# A nanobody against a DUF3047 domain-containing protein

Target, a DUF3047 domain-containing protein from Nitrospirota (possibly one domain of it): MRVCRRQYNSAEGSKRNRVRPFWACLVLGILVYGSSAVSAQEVLDTEPFGSPMVLENFQHPDAKGFPQGWEAQRSTVTAHETYRIQEEDGGFFLSAKSANQRVYTKRMAWDPKQHPILSWRWRIQNVPDNADFLAAIYPSLDVDLMFIPVNTKYVWSATLPVGSVKEGGMFSSTEIVIRSGTESLGEWVEERVNVYEDFLKIHGHEPAPHAWGISLLGGPGVEVDFGSIQVQPESSQGAVGRE

Starting nanobody, numbered sequentially along the chain: DVQLVESGGGLVQAGGSLRVSCAASGRTSSLGTMGWFRQAPGKEREFVAAIHLELDSAYYADSVKGRFTISRDSAKNTVYLQMNSLKPEDTAVYYCAARGYLIEGSPPSADSYLYWGQGTQVTVSS

Predicted structure:
Amino acid sequence: MRVCRRQYNSAEGSKRNRVRPFWACLVLGILVYGSSAVSAQEVLDTEPFGSPMVLENFQHPDAKGFPQGWEAQRSTVTAHETYRIQEEDGGFFLSAKSANQRVYTKRMAWDPKQHPILSWRWRIQNVPDNADFLAAIYPSLDVDLMFIPVNTKYVWSATLPVGSVKEGGMFSSTEIVIRSGTESLGEWVEERVNVYEDFLKIHGHEPAPHAWGISLLGGPGVEVDFGSIQVQPESSQGAVGRE
Amino acid sequence: DVQLVESGGGLVQAGGSLRVSCAASGRTSSLGTMGWFRQAPGKEREFVAAIHLELDSAYYADSVKGRFTISRDSAKNTVYLQMNSLKPEDTAVYYCAARGYLIEGSPPSADSYLYWGQGTQVTVSS
């Protein structure tokens, strides 16, 4: 494992040649208690610091099946050909087929400190031979003085182990492998990450109080589906009636 | 989608000043950065200045820093480049360029800009 230098106020002196499983910290402090059999409304009504927010549910396609309010990194024409909203079994999702660019949201009213938990589902439908990168989602939680978005890229890799980190240096994204392998091909899998805690560990400072957006990227030759994207506060069970 | 139209170019004597403008129309709410590039005959296009439309912060090429100022009028979707202390080396066609919010790449990277104007000629005589 190696630790690349970042434009930030580092909390600790990191050393090269070390792969850090960021997820160990998440397991200790942020494992979400499953929702109880109590109705979702009652659980939500007792949260003192806010409710879960849906950032995108893919229910609003434009005329070409592209999600309204999203943008293409390079070419709108090519993005509309490779990213399309689909429906299956009454559910909506964004299908990416052999994408060669990311697509991203506009700036959003999401404060990562208040809603630090990002969750989504994705599904890999097809993987080309010798694929390594399968898919990614990445919040842009800040913008630096060079106008470059500060991204944390959460990666599904065919080959790299979960917890692998590739530091991006001053002008590129930090990549964190959160899912590995192709054993779940064709199956929806759920992901949950603490983007606020990850940002603090990577950069040594808090992110902006308004997120700049979220990007999605399907791998070359990969067919991946992205389900709805939500954010939520850290566990609310500690806030209600325990202290 | 987005259209950019430059204006305000012309002929000026060395040491003089000129302001060029770029008006954006269409889907302007998608824009995050606007900037200026220039190209002299027989030379490669080079970066001049950019402004972040949310932060109002500016970034300049070293060759123009202290002489040129980029600014904007959000009410009119217009970006200005005030050019002072002009030199004959500033003679070029000046192009307005724009890109979205979440585009990786530093402001000088021309390949990161999706939208370009037709250009306006600035000529600085000796």

The site combines strands and loops. Its greasy surface includes the target's Met146, Phe147 and Trp212; charged residues, among them Glu71, Arg74, Arg102 and Arg107, lie around it.

In the starting model, the binder's CDR1 places Thr33 against Phe147 and pairs Arg27 with Glu71 in a salt bridge. In CDR2, His52 and Tyr59 pack on Phe147, while His52, Glu54 and Leu55 cover Trp212; Glu54 also forms a salt bridge with Arg107. CDR3 supplies the rest, with Leu102 at its centre.

Every structure and every verdict on binding here is a prediction, resting on a score of a modelled interface and not on a measurement.

## 1. Arginine in place of Gly105

Gly105 sits in the binder's CDR3 and only grazes the target's Ile148. The substitution puts a long, charged side chain where there was none. The modelled interaction gets much weaker, and the template is kept. No reliable pose emerges, so new contacts can't be read. The likely problem is bulk and charge beside a greasy residue.

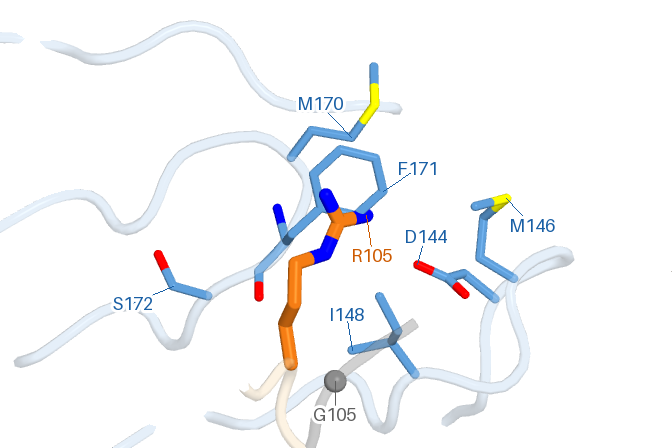
Arginine (orange) in place of Gly105 (gray), laid onto the earlier pose, near the target's Met146 and Ile148 (blue). Here and below, any dashes link polar atoms that lie close in one sampled model; a bond that most other predictions lack is treated as absent in the text.

## 2. Isoleucine in place of Leu55

Leu55, in CDR2, packs on the target's Trp212. Isoleucine is equally greasy but branches closer to the backbone. The mutant brings a predicted loss, plain but not among the largest sizes of change, and the template stands. Its pose is too uncertain to show what replaces the old contact. Perhaps the changed shape covers Trp212 less well.

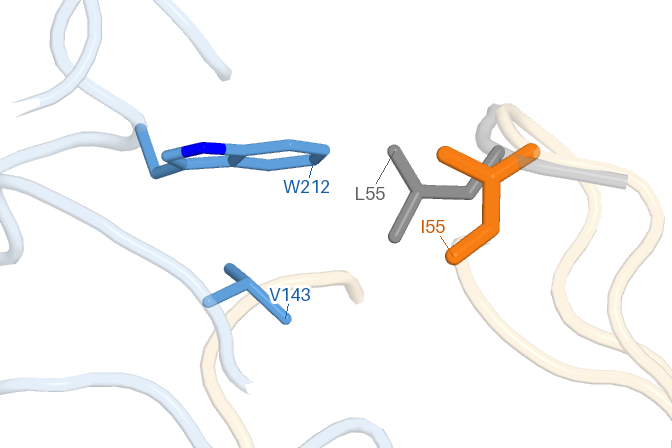
Isoleucine in place of Leu55, with the target's Val143 and Trp212.

## 3. Valine in place of Leu114

Leu114, near the end of CDR3, rests against the target's Arg74. Valine keeps the greasy character in a smaller side chain. The modelled interaction is essentially unchanged, and the template is not replaced. Val114 keeps only a light touch on Arg74, which suggests that this contact contributes little to the prediction.

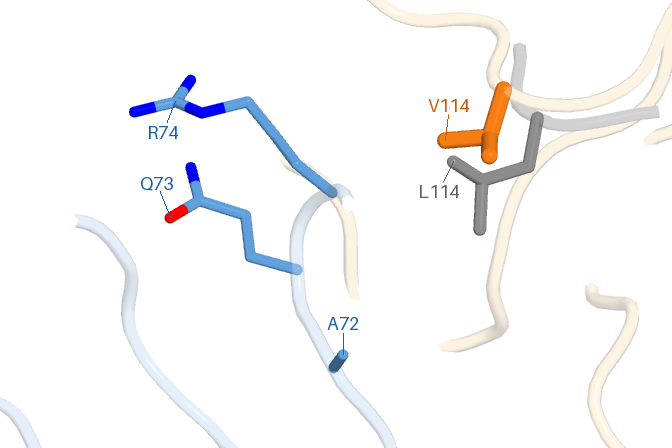
Valine in place of Leu114, with the target's Ala72, Gln73 and Arg74.

## 4. Aspartate in place of Ala58, serine in place of Gly105

Two substitutions come together. Ala58, in CDR2, lightly touches the target's Phe147; Gly105, in CDR3, does the same to Ile148. The double mutant suffers a large predicted loss, so the template remains. The model gives no dependable placement for either new side chain. Both add polarity beside greasy residues, a plausible cause, but their effects can't be separated.

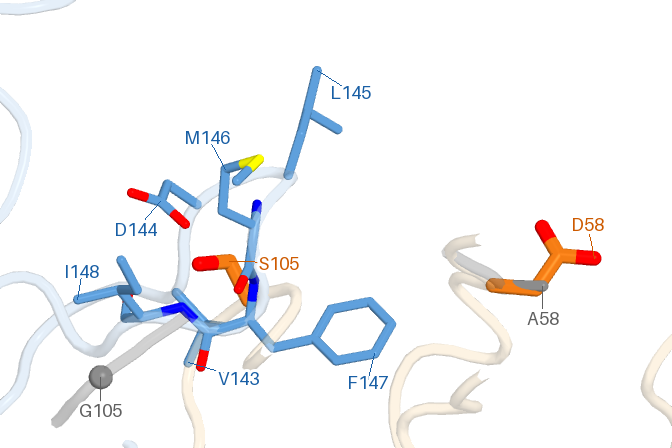
Aspartate in place of Ala58 and serine in place of Gly105, laid onto the earlier pose, near the target's Phe147 and Ile148.

## 5. Tryptophan in place of Leu102

Leu102 is the hub of CDR3. Its backbone hydrogen-bonds to the target's Arg102, and its side chain packs among Tyr104, Ser140, Trp212 and Gly213. With tryptophan, the modelled interaction becomes far weaker; the template holds. The new arrangement can't be trusted in detail. Tryptophan is also greasy, so its much larger size is the likelier difficulty.

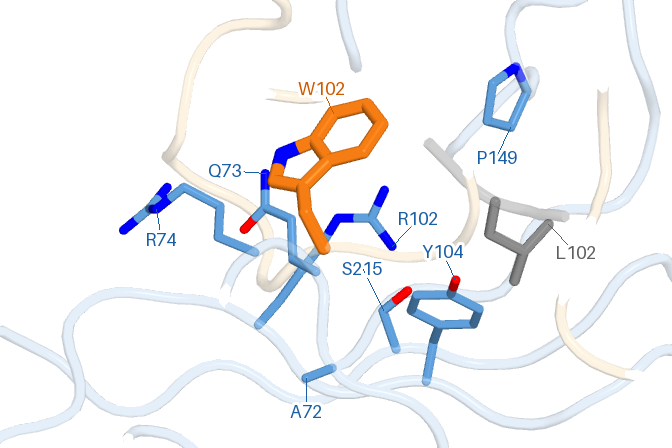
Tryptophan in place of Leu102, laid onto the earlier pose, with the target's Arg102 and Tyr104 among its neighbours.

## 6. Arginine in place of Tyr101

Tyr101, in CDR3, packs on the target's Trp212. The substitution exchanges an aromatic ring for a long, positively charged chain. A plain predicted gain follows, and this mutant becomes the template. Arg101 forms a salt bridge with Glu71, its side chain hydrogen-bonds to the backbone of Thr105 and Trp212, and it packs on Lys106. The attraction between opposite charges at Glu71 probably helps.

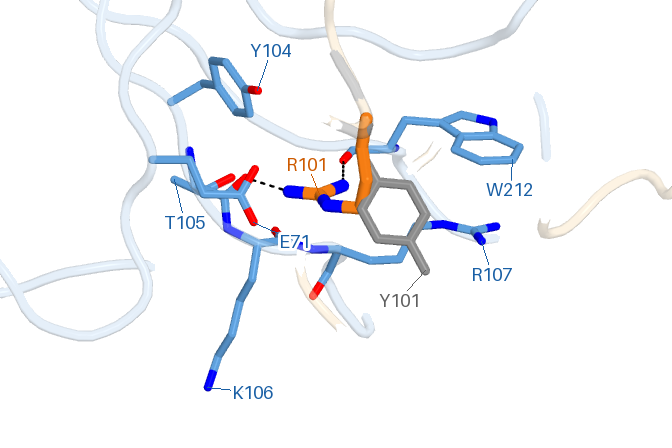
Arginine in place of Tyr101, with the target's Glu71, Thr105, Lys106 and Trp212.

## 7. Tyrosine in place of Leu55 and Ser106

In the new template, Leu55 still packs on the target's Trp212, while Ser106, in CDR3, brushes Met146 and Ile148. Tyrosine replaces both. The modelled interaction weakens greatly, and the template is retained. Neither tyrosine settles into a credible position. Both are larger than the residues they replace, so crowding is possible, but the pair doesn't show which one matters.

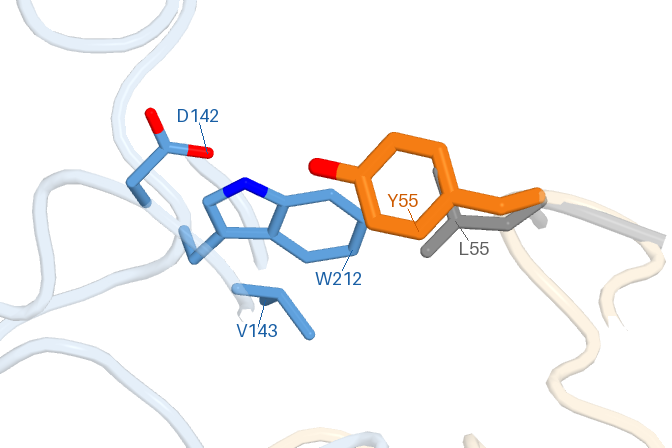
Tyrosine in place of Leu55, laid onto the earlier pose, with the target's Asp142, Val143 and Trp212.

## 8. Threonine in place of Ala58, proline in place of Ser106

Ala58 lightly meets the target's Phe147, and Ser106 has slight contact with Met146 and Ile148. This double mutant shows a large predicted loss and leaves the template in place. No trustworthy contacts can be assigned to it. Proline restricts the backbone, which may disturb CDR3, though threonine could equally be responsible.

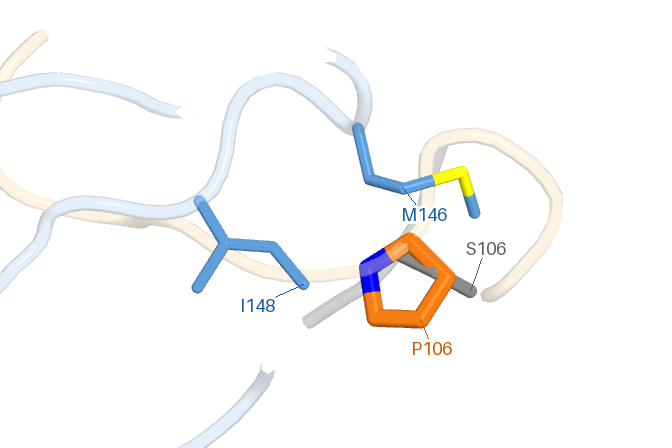
Proline in place of Ser106, laid onto the earlier pose, with the target's Met146 and Ile148.

## 9. Aspartate in place of Glu104

Glu104, in CDR3, hydrogen-bonds to the target's Asn151 and Ser173. Aspartate carries the same charge on a shorter side chain. Even so, the predicted loss is large, and the template goes forward unchanged. The pose is too unsure to say whether either hydrogen bond survives. With charge preserved, reduced reach is the natural suspect.

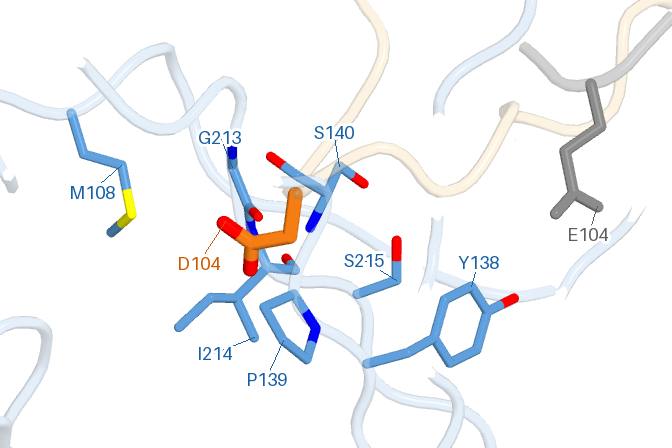
Aspartate in place of Glu104, laid onto the earlier pose, with the target's Tyr138, Ser140 and Gly213 among its neighbours.

## 10. Glutamate in place of Ser106

Ser106 makes its slight contact with the target's Met146 and Ile148. Here glutamate is the only substitution, adding both length and negative charge. The modelled interaction gets much weaker, so the template is not changed. Its contacts remain unresolved. A larger side chain may simply be hard to accommodate here.

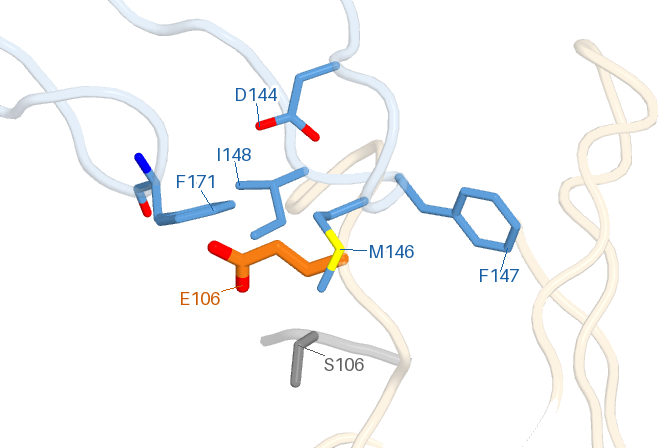
Glutamate in place of Ser106, laid onto the earlier pose, with the target's Met146, Phe147 and Ile148.

## 11. Glycine in place of Asp56

Asp56, in CDR2, has no steady contact with the target. Glycine removes its side chain and negative charge. The mutant earns a plain predicted gain and becomes the template. Gly56 makes no steady contact either, so the contacts don't explain the improvement.

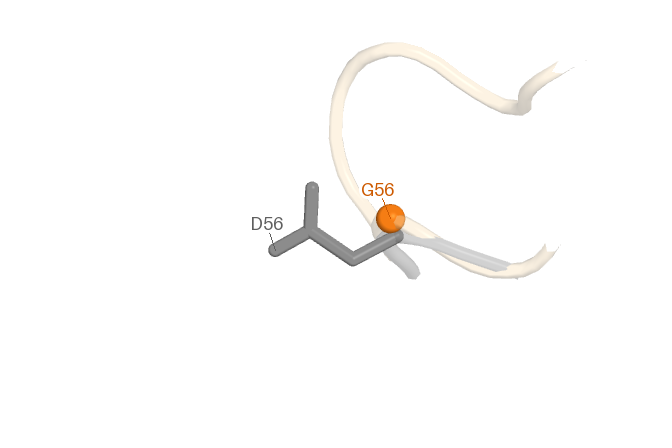
Glycine in place of Asp56, with no target residue close enough to be drawn.

## 12. Threonine in place of Ile103

Ile103, in CDR3, packs on the target's Gln73 in the current template. Threonine is similarly branched but more polar. The result is a large predicted loss, and the template stays. Thr103 makes only faint contact with Arg102, Phe147 and Pro149, and the packing on Gln73 is gone. Losing greasy surface is a likely contributor.

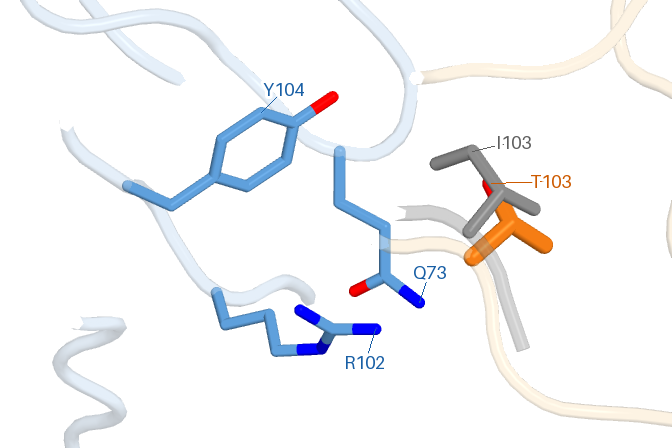
Threonine in place of Ile103, with the target's Gln73, Arg102 and Tyr104.

## 13. Lysine in place of Ile103

The same isoleucine, packed on the target's Gln73, now gives way to lysine, which is longer and positively charged. Again the modelled interaction weakens severely; the template survives. This time no new contact can be read with confidence. Like threonine, lysine gives up isoleucine's wholly greasy character, which may be what this position needs.

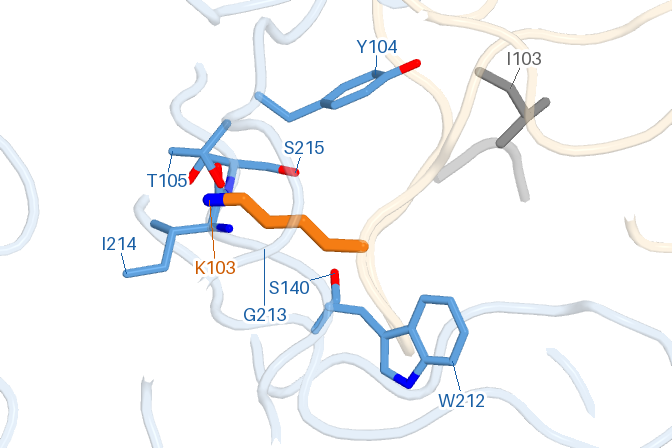
Lysine in place of Ile103, laid onto the earlier pose, with the target's Tyr104, Ser140 and Trp212 among its neighbours.

## 14. Isoleucine in place of Ser106

Ser106 still touches the target's Met146 and Ile148 only lightly. Isoleucine offers these greasy neighbours a greasy partner. Yet the predicted loss is large, and the template is kept. The model finds no convincing pose. Since charged glutamate also fared badly here, size is a more consistent explanation than polarity.

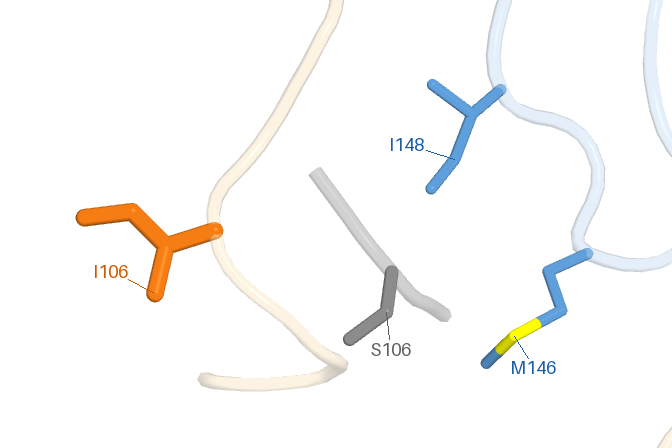
Isoleucine in place of Ser106, laid onto the earlier pose, with the target's Met146 and Ile148.

## 15. Histidine in place of Arg27, alanine in place of Pro107

In the current template, Arg27 of CDR1 hydrogen-bonds to the target's Thr76, and Pro107 of CDR3 packs on Met146 and Phe147. Together, the substitutions bring a plain predicted gain, and the double mutant becomes the template. His27 has no steady contact. Ala107 still packs on Phe147 and gains a backbone-to-backbone hydrogen bond with Met146. Elsewhere, Arg99 hydrogen-bonds to the backbone of Phe147 and Ser106 packs on Met146 and Ile148, while Ser30 loses its packing on Glu71. The new CDR3 contacts may help, but the gain can't be assigned to either substitution.

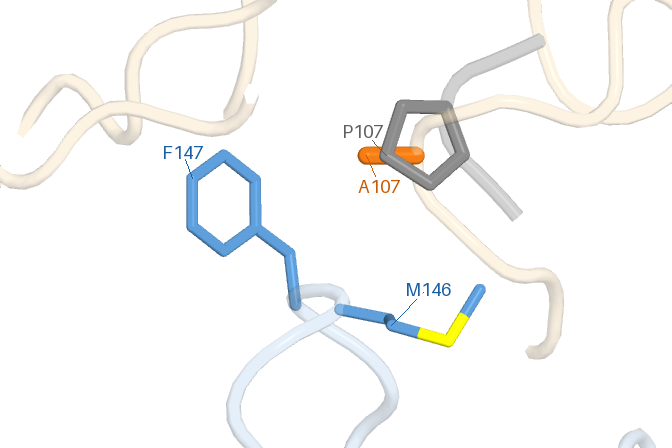
Alanine in place of Pro107, with the target's Met146 and Phe147.

## 16. Glutamate in place of Gly100 and Tyr115

Gly100, in CDR3, skims the target's Tyr104; Tyr115, later in the loop, has no steady contact. Glutamate at both positions makes the modelled interaction far weaker, and the template is unchanged. No contacts can be assigned reliably. Two added negative charges may be unwelcome, but the double mutant doesn't reveal which does the harm.

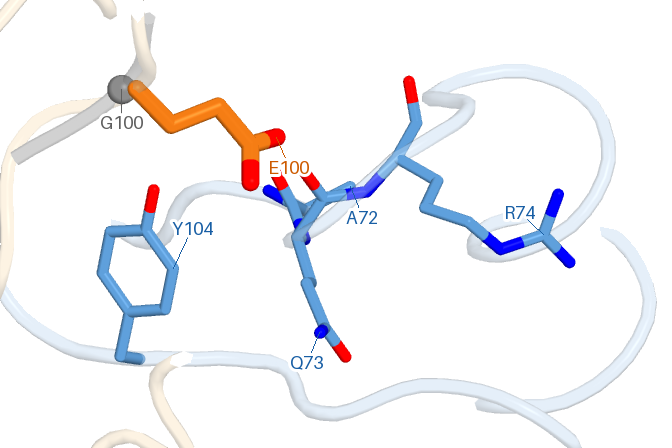
Glutamate in place of Gly100, laid onto the earlier pose, with the target's Gln73, Arg74 and Tyr104 among its neighbours.

## The best design and what this target wants

The mutant from trial 15 is the best overall. It carries His27, Gly56, Arg101 and Ala107, and its predicted gain over the starting design is large, though the modelled interface earns only moderate confidence.

Final nanobody: DVQLVESGGGLVQAGGSLRVSCAASGHTSSLGTMGWFRQAPGKEREFVAAIHLELGSAYYADSVKGRFTISRDSAKNTVYLQMNSLKPEDTAVYYCAARGRLIEGSAPSADSYLYWGQGTQVTVSS

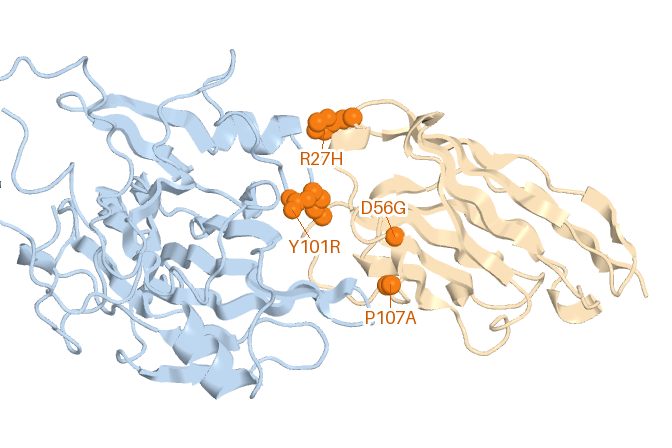
The whole complex, with the target pale blue, the binder pale orange and the side chains that differ from the start shown as orange spheres.

The predictions favor a CDR3 that combines greasy packing with well-placed polar contacts. Leucine at 102 sits among the target's Tyr104, Trp212 and neighbouring residues, and tryptophan is a poor substitute. Position 103 favors isoleucine over threonine or lysine. Position 104 favors glutamate, facing Asn151 and Ser173; the shorter aspartate is disfavored. At 101, arginine is preferred to tyrosine and reaches Glu71.

Around Met146 and Ile148, keep side chains small. Serine at 106 outperforms glutamate and isoleucine, while tyrosine and proline failed to help only in combination with other changes. Glycine at 105 is preferred to arginine; serine there was tested only alongside a change at 58. Alanine at 107 belongs to a favorable pair, so its own value is unsettled, as is that of histidine at 27.

In CDR2, leucine at 55 suits Trp212 better than isoleucine does. Thr33, His52, Glu54 and Tyr59 also hold modelled contacts, but no substitution tested them. Position 114 tolerates valine, and glycine at 56 is favored for reasons the contacts don't show.